# A helical minibinder against a Melghirimyces regulator

A phenylalanine on one of the target's helices marks this site, with a methionine nearby and arginines and histidines around it. The target is the C-terminal region of a transcriptional regulator from Melghirimyces thermohalophilus, and the binder has 85 residues. Nothing here was measured in a laboratory: every structure and outcome is a computed prediction.

Target sequence: MNELIRGMKNKRLSEEKITDRDGNVVKPLPDLVYVFEHVANNESFYTVMLGPHGEQRLLFRLLEVFTDTLSERLSHTHLKPTVPKEILVHYAASAYLGVIVWWLKNGQPYPPEYMATQLTRLRLQHMNF

Starting binder: SEEEEEAEELAELVKALKELYKEVKNAPADEIQKLVEDFMKKSGNPDSFFEFLFFFFFNSGNYDALKALLEDIVEVFEEALKEKQ

Here is the predicted structure of the unmutated complex.
Amino acid sequence: MNELIRGMKNKRLSEEKITDRDGNVVKPLPDLVYVFEHVANNESFYTVMLGPHGEQRLLFRLLEVFTDTLSERLSHTHLKPTVPKEILVHYAASAYLGVIVWWLKNGQPYPPEYMATQLTRLRLQHMNF
Amino acid sequence: SEEEEEAEELAELVKALKELYKEVKNAPADEIQKLVEDFMKKSGNPDSFFEFLFFFFFNSGNYDALKALLEDIVEVFEEALKEKQ
Repeated sequence: MNELIRGMKNKRLSEEKITDRDGNVVKPLPDLVYVFEHVANNESFYTVMLGPHGEQRLLFRLLEVFTDTLSERLSHTHLKPTVPKEILVHYAASAYLGVIVWWLKNGQPYPPEYMATQLTRLRLQHMNF
Repeated sequence: SEEEEEAEELAELVKALKELYKEVKNAPADEIQKLVEDFMKKSGNPDSFFEFLFFFFFNSGNYDALKALLEDIVEVFEEALKEKQ
């Protein structure tokens, strides 16, 4: 029953057109789509990683990985963020990881592409990278 | 039973994680990416988790963090396996 209801909700959400402040359809960042789809396809593994045996132990290591990856991506762009890069990278990495953890622990209440699109929308509206 | 299947799957994952860690921890940094790629091909059933994990880490270039994360993952999954036994 709950899986059927979730499936119907997810289909409706995948058909939703999400727009920015100017009315343009938001296209999700491919890396965010990949991360959410990956976590969804490997739920059993991440449930163990984020469960009682790994929750505090692995979260810092994942944060370090996200931070390093975002820092590397910024080093290959011509963007000049208005906030110092170290602050921006740690803010974004912490936000992405926190949302992923919440999403997984709450039974994935939204589909992966929807999650990626909303995070892309937040990035475009509130962050410059 | 379903519980026995989950425990067997977890045990196979723990075994695979341990084998990969042994290969990676002693490897030179410039060989780690190829070694992981070869390991995934040899398995004949590459878990997208391993592909994601190493793709993500290798783009950062922080192989010490990769080794440390993998060691912690092995220990976490070993503890989870013991709880099911």

At the start, binder helices 1, 3 and 4 all meet the target's Phe45. Each step edits the best design so far, called the reference, and is compared with it.

## Helix 4 and the methionine patch

Step 1. Is changing binder leucine 69 to glutamine predicted to strengthen or weaken binding?

Result: Predicted to weaken it, and the edit is dropped. Leu69 lies against target Arg61, whereas the variant has no reliable placement. A polar amide may be a poor partner for the arginine's hydrocarbon stem.

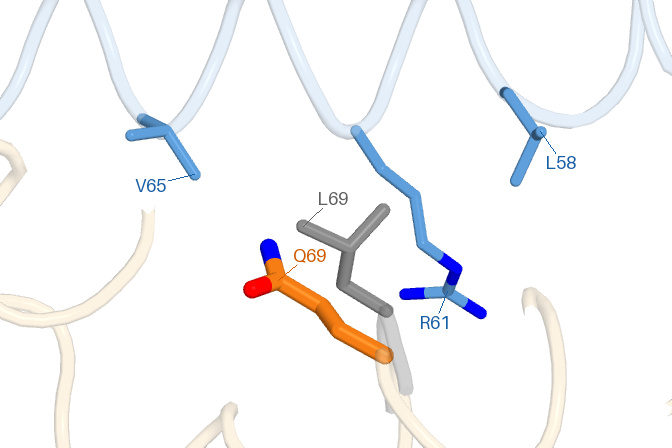
Leucine 69 to glutamine, overlaid on the reference pose near Leu58, Arg61 and Val65, with the old side chain gray, the new one orange and target residues blue. Dashes in these pictures mark polar contacts in a single prediction; the description keeps to bonds found in a majority of the models.

Step 2. Does changing binder valine 76 to isoleucine help or harm predicted binding?

Result: It helps greatly, and this becomes the reference. Residue 76 keeps target His53 and Gly54 and trades Leu58 for Met49, while binder Leu10 and Leu17 settle against target Phe45. The extra carbon probably fills this nonpolar patch better.

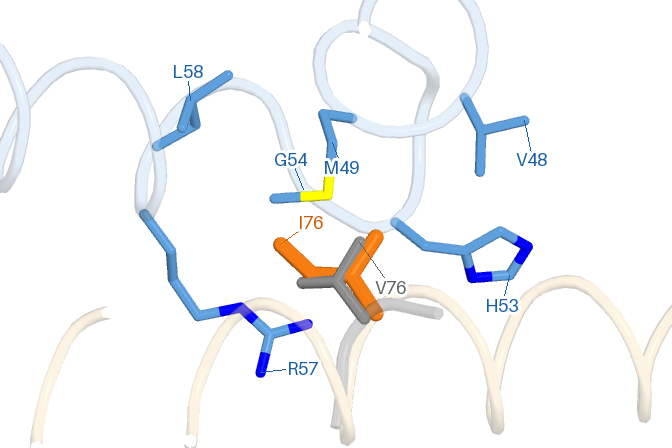
Valine 76 to isoleucine among target Val48, Met49, His53, Gly54, Arg57 and Leu58.

Step 3. Which way does predicted affinity move on changing binder isoleucine 73 to phenylalanine?

Result: Steeply downward, so the reference stands. Ile73 rests on target Phe45 and Met49, but the variant cannot be placed with confidence. The larger ring may be hard to accommodate with the rest of the binder unchanged.

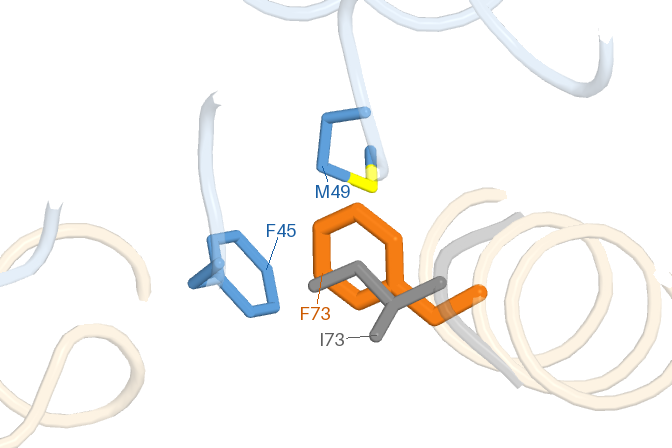
Isoleucine 73 to phenylalanine beside target Phe45 and Met49.

Step 4. Is changing binder glutamate 6 to leucine, asparagine 59 to glycine and isoleucine 73 to phenylalanine harmful or helpful to the modelled complex?

Result: Helpful, and all three edits enter the reference. Positions 6 and 59 had no stable target contact; now Leu6 meets Ser44 and Gly59 grazes Glu72. Binder Phe73 adds target Leu58 to Phe45 and Met49, while binder Phe77 withdraws from Phe45 and Val48. The ring that fared badly alone suits this setting, perhaps because its neighbours rearrange, though neither companion edit can be singled out.

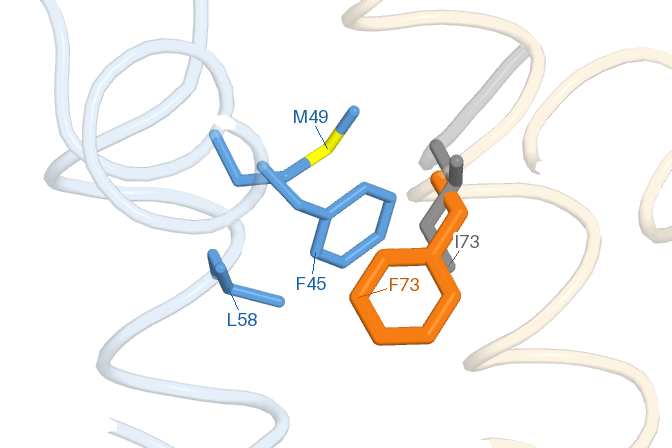
Isoleucine 73 to phenylalanine with target Phe45, Met49 and Leu58.

## The aromatic face and its surroundings

Step 5. Is changing binder glutamate 51 to valine, phenylalanine 52 to tryptophan, aspartate 72 to serine and glutamate 79 to aspartate predicted to strengthen or weaken binding?

Result: Predicted to weaken it greatly, with no dependable pose, and the set is dropped. In the reference, Phe52 nestles against target Tyr34, Val35 and His38, and Glu51 brushes Tyr34. Binder Asp72 and Glu79 form salt bridges with target Arg61 and Arg57, respectively. Crowding and disrupted charge pairing are both plausible causes.

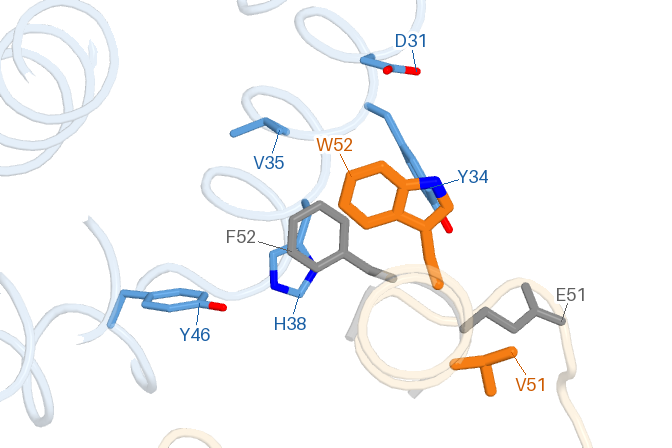
Phenylalanine 52 to tryptophan and glutamate 51 to valine, overlaid on the reference pose near target Asp31, Tyr34, Val35, His38 and Tyr46.

Step 6. Does changing binder phenylalanine 57 to tyrosine, alanine 68 to leucine and phenylalanine 77 to leucine help or harm predicted binding?

Result: It harms it badly, and none is kept. Tyr57 still meets target Val65, Leu68 has less contact with target Arg61 than alanine had, and Leu77 engages target Phe45 and Met49. Elsewhere, binder Leu17 leaves Phe45 and the salt bridge to target Arg57 breaks. These losses may outweigh the local gain.

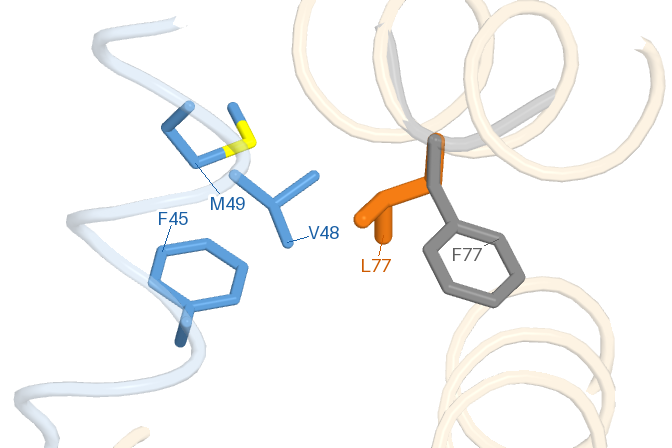
Phenylalanine 77 to leucine near target Phe45, Val48 and Met49.

Step 7. Which way does predicted affinity move on changing binder proline 46 to phenylalanine?

Result: It stays about level, and the reference is unchanged. Neither side chain at this loop position holds a target contact, so the ring presumably has nothing to offer. Binder Leu6 and Phe49 lose touch with target Ser44 and Tyr46 at little apparent cost.

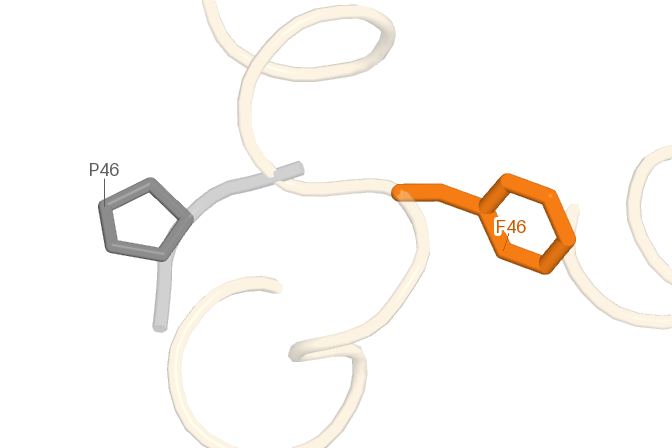
Proline 46 to phenylalanine, with the old binder overlaid on the new pose and no target residue close enough to draw.

## Glutamates and leucines around the site

Step 8. Is changing binder glutamate 79 to alanine harmful or helpful to the modelled complex?

Result: Very harmful, and it is dropped. Alanine still touches target His53 but cannot form the salt bridge with Arg57. Binder Leu17 and Phe73 also slip off target Phe45, suggesting that in this reference the charge pair helps seat the binder.

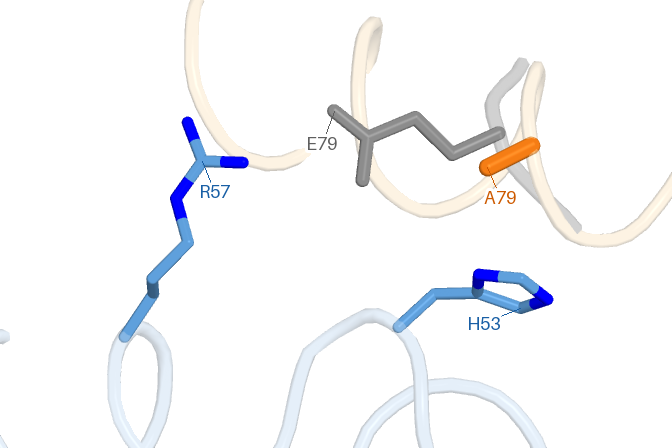
Glutamate 79 to alanine beside target His53 and Arg57.

Step 9. Is changing binder glutamate 51 to glycine predicted to strengthen or weaken binding?

Result: Predicted to weaken it greatly, leaving the placement uncertain and the reference as it was. Glu51 only brushes target Tyr34, too little to explain the loss. Glycine's flexibility may unsettle helix 3.

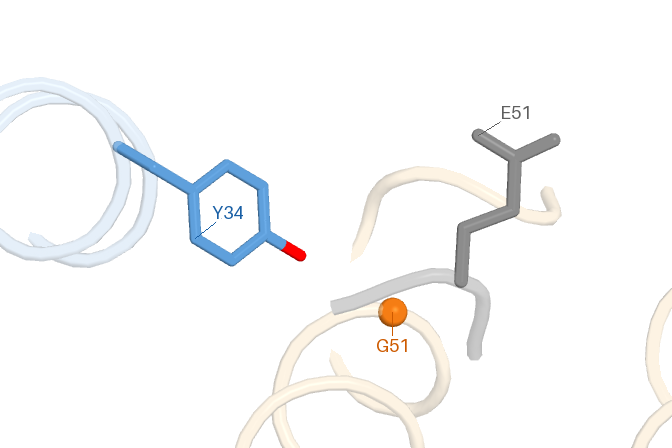
Glutamate 51 to glycine near target Tyr34.

Step 10. Does changing binder glutamate 83 to alanine help or harm predicted binding?

Result: It harms it badly and is not kept. Glu83 hydrogen-bonds to target His53, which alanine does not reach. Binder Leu6, Leu10 and Leu17 also lose their hold on target Ser44 and Phe45, so the bond may steady this reference's orientation.

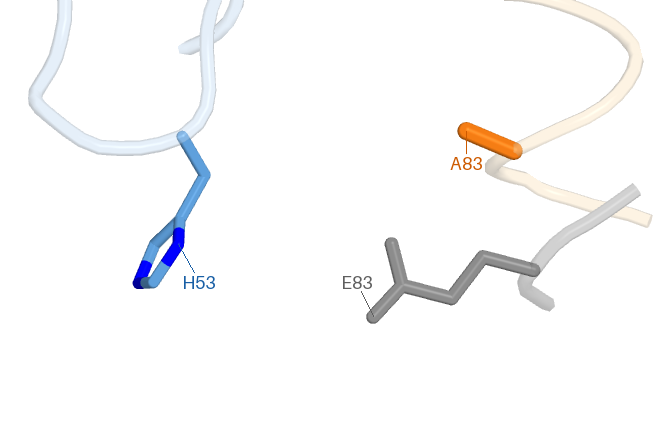
Glutamate 83 to alanine near target His53.

Step 11. Which way does predicted affinity move on changing binder leucine 17 to arginine?

Result: Far downward, so leucine stays. Leu17 covers target Phe45, and the variant finds no convincing pose. A charged group is probably costly to bury in this hydrophobic cluster.

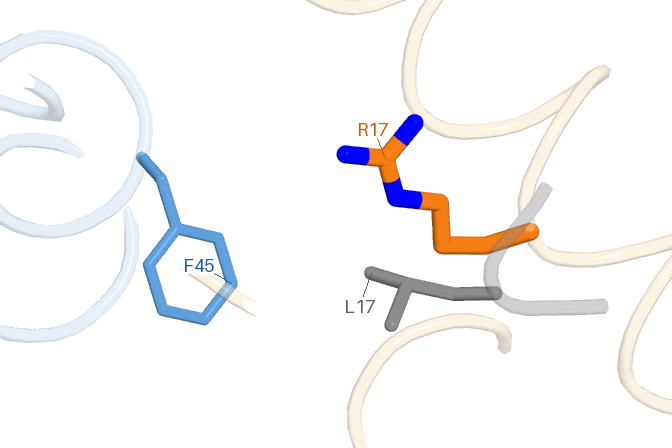
Leucine 17 to arginine beside target Phe45.

Step 12. Is changing binder leucine 69 to asparagine harmful or helpful to the modelled complex?

Result: Very harmful, and it is dropped. Asn69 hydrogen-bonds to target Arg61, but the binder shifts and Leu10 and Leu17 leave target Phe45. Together with the glutamine in step 1, this suggests that a nonpolar contact is worth more here than a hydrogen bond.

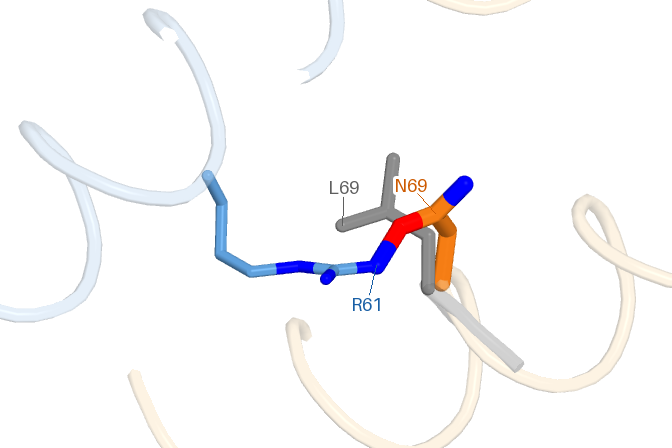
Leucine 69 to asparagine at target Arg61, with the old binder overlaid on the new pose.

## Helix 3 and the flanks

Step 13. Is changing binder leucine 6 to asparagine, phenylalanine 49 to threonine, phenylalanine 55 to glutamate and asparagine 62 to tyrosine predicted to strengthen or weaken binding?

Result: Predicted to weaken it greatly; no trustworthy pose emerges, and the reference stands. Phe49 spans target His38, Asn42, Phe45 and Tyr46, while Phe55 covers target Asp31, Tyr34 and Arg73. Leu6 meets target Ser44, and Asn62 hydrogen-bonds to target Asp68. Replacing broad rings with polar groups probably removes much packing, but the blame cannot be divided.

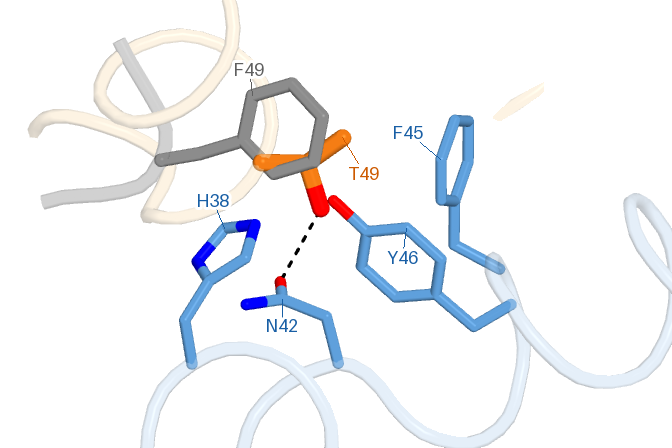
Phenylalanine 49 to threonine with target His38, Asn42, Phe45 and Tyr46.

Step 14. Does changing binder valine 36 to phenylalanine, phenylalanine 56 to leucine, glutamate 79 to alanine and glutamate 83 to alanine help or harm predicted binding?

Result: It helps, and all four edits enter the reference. Leu56 keeps target Val65, gives up Val35 and now meets Thr69 through a backbone hydrogen bond. Position 36 stays clear of the target. Ala79 touches target His53 and Ala83 skims it, their polar bonds gone, while binder Glu75 moves against target Arg57. Each alanine fared badly alone, so their effect depends on context. Glu75 may compensate, but no single edit earns the credit.

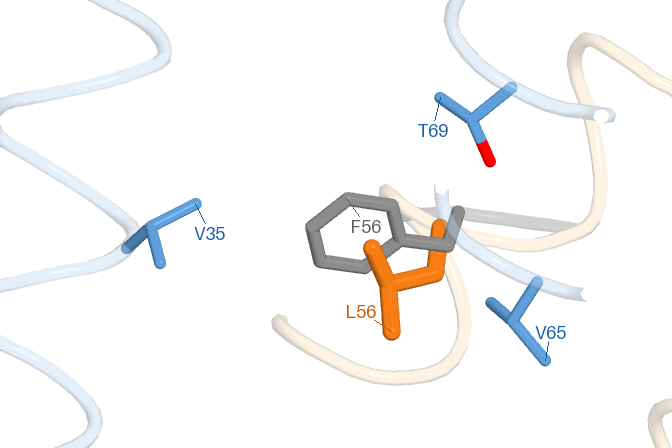
Phenylalanine 56 to leucine among target Val35, Val65 and Thr69.

Step 15. Which way does predicted affinity move on changing binder phenylalanine 49 to isoleucine, glycine 61 to lysine and leucine 66 to isoleucine?

Result: Sharply downward, and the set is dropped. Lys61 and Ile66 make new contacts with target Glu72 and Val65, but Ile49 no longer reaches target His38. Binder residues 52, 56 and 57 lose contacts too, suggesting that helix 3 sits less well.

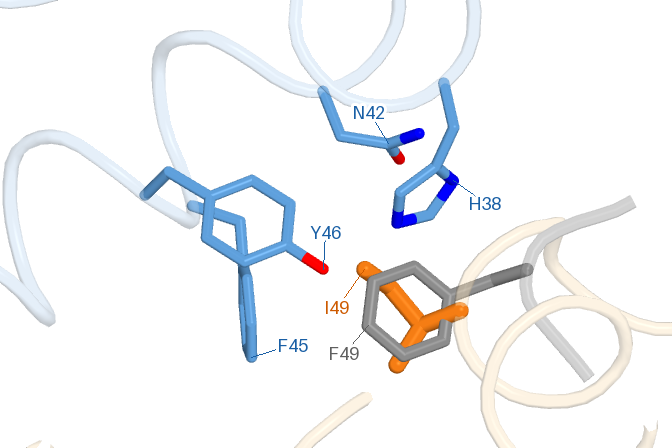
Phenylalanine 49 to isoleucine with target His38, Asn42, Phe45 and Tyr46.

Step 16. Is changing binder leucine 10 to alanine, phenylalanine 55 to alanine, leucine 56 to arginine and alanine 68 to threonine harmful or helpful to the modelled complex?

Result: Very harmful, with the pose left in doubt, and none is kept. In the reference, Leu10 meets target Phe45, Phe55 spans target Asp31, Tyr34 and Arg73, Leu56 rests on target Val65, and Ala68 adjoins target Arg61. Lost nonpolar surface and a charge beside Val65 could both contribute.

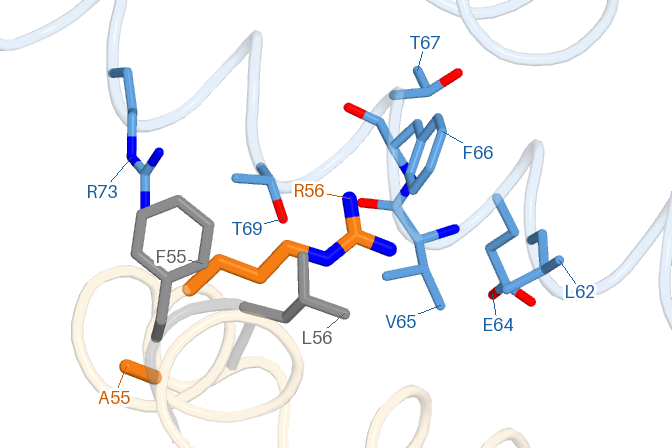
Leucine 56 to arginine and phenylalanine 55 to alanine, overlaid on the reference pose near target Leu62, Val65, Thr69 and Arg73.

Step 17. Is changing binder lysine 82 to aspartate predicted to strengthen or weaken binding?

Result: Neither; predicted binding stays about the same, and the reference stands. Neither residue makes a lasting target contact, which probably explains why reversing the charge matters so little.

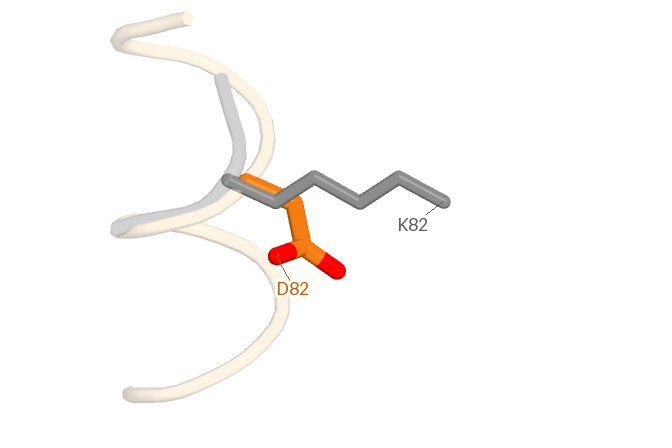
Lysine 82 to aspartate, with no target residue close enough to draw.

Step 18. Does changing binder phenylalanine 57 to leucine, asparagine 62 to glutamate and alanine 79 to phenylalanine help or harm predicted binding?

Result: It harms it badly, leaving no secure placement, and the set is dropped. In the reference, Phe57 covers target Val65, Asn62 bonds to target Asp68, and Ala79 adjoins target His53. Glutamate may repel Asp68 and a ring may crowd His53, though neither edit is tested alone.

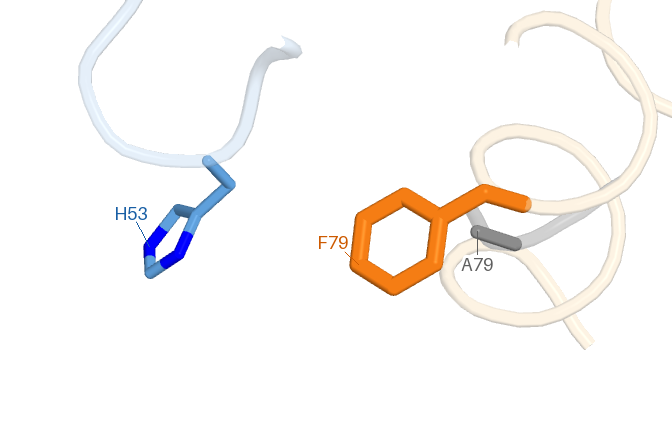
Alanine 79 to phenylalanine beside target His53.

## What the target wants

The best design overall comes from step 14 and also carries the edits of steps 2 and 4. It has a confidently modelled interface and is predicted to bind far better than the start.

Final binder: SEEEELAEELAELVKALKELYKEVKNAPADEIQKLFEDFMKKSGNPDSFFEFLFFLFFGSGNYDALKALLEDFVEIFEAALKAKQ

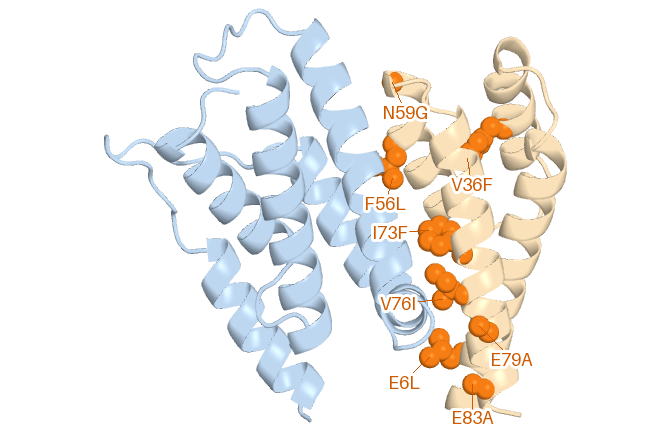
The final complex, with the target pale blue, the binder pale orange and side chains that differ from the start as orange spheres.

The predictions favor a hydrophobic collar around target Phe45, made of binder Leu10, Leu13, Leu17, Phe49 and Phe73, with Ile76 beside target Met49. Binder Phe49, Phe52 and Phe55 spread their rings over the target helix bearing Tyr34 and His38, while Leu56 and Phe57 cover target Val65. These helix 3 positions were changed only in groups, so their individual needs are less certain.

At the rim, the favored design sets Leu69 against target Arg61, pairs Asp72 with target Arg57 and Arg61 and Glu75 with Arg57, and offers Asn62 to target Asp68.

The predictions argue against a charge at binder position 17, an amide at 69 and glycine at 51. They also warn against taking edits out of context: Phe73, Ala79 and Ala83 each lower predicted affinity alone, yet all belong to the best design.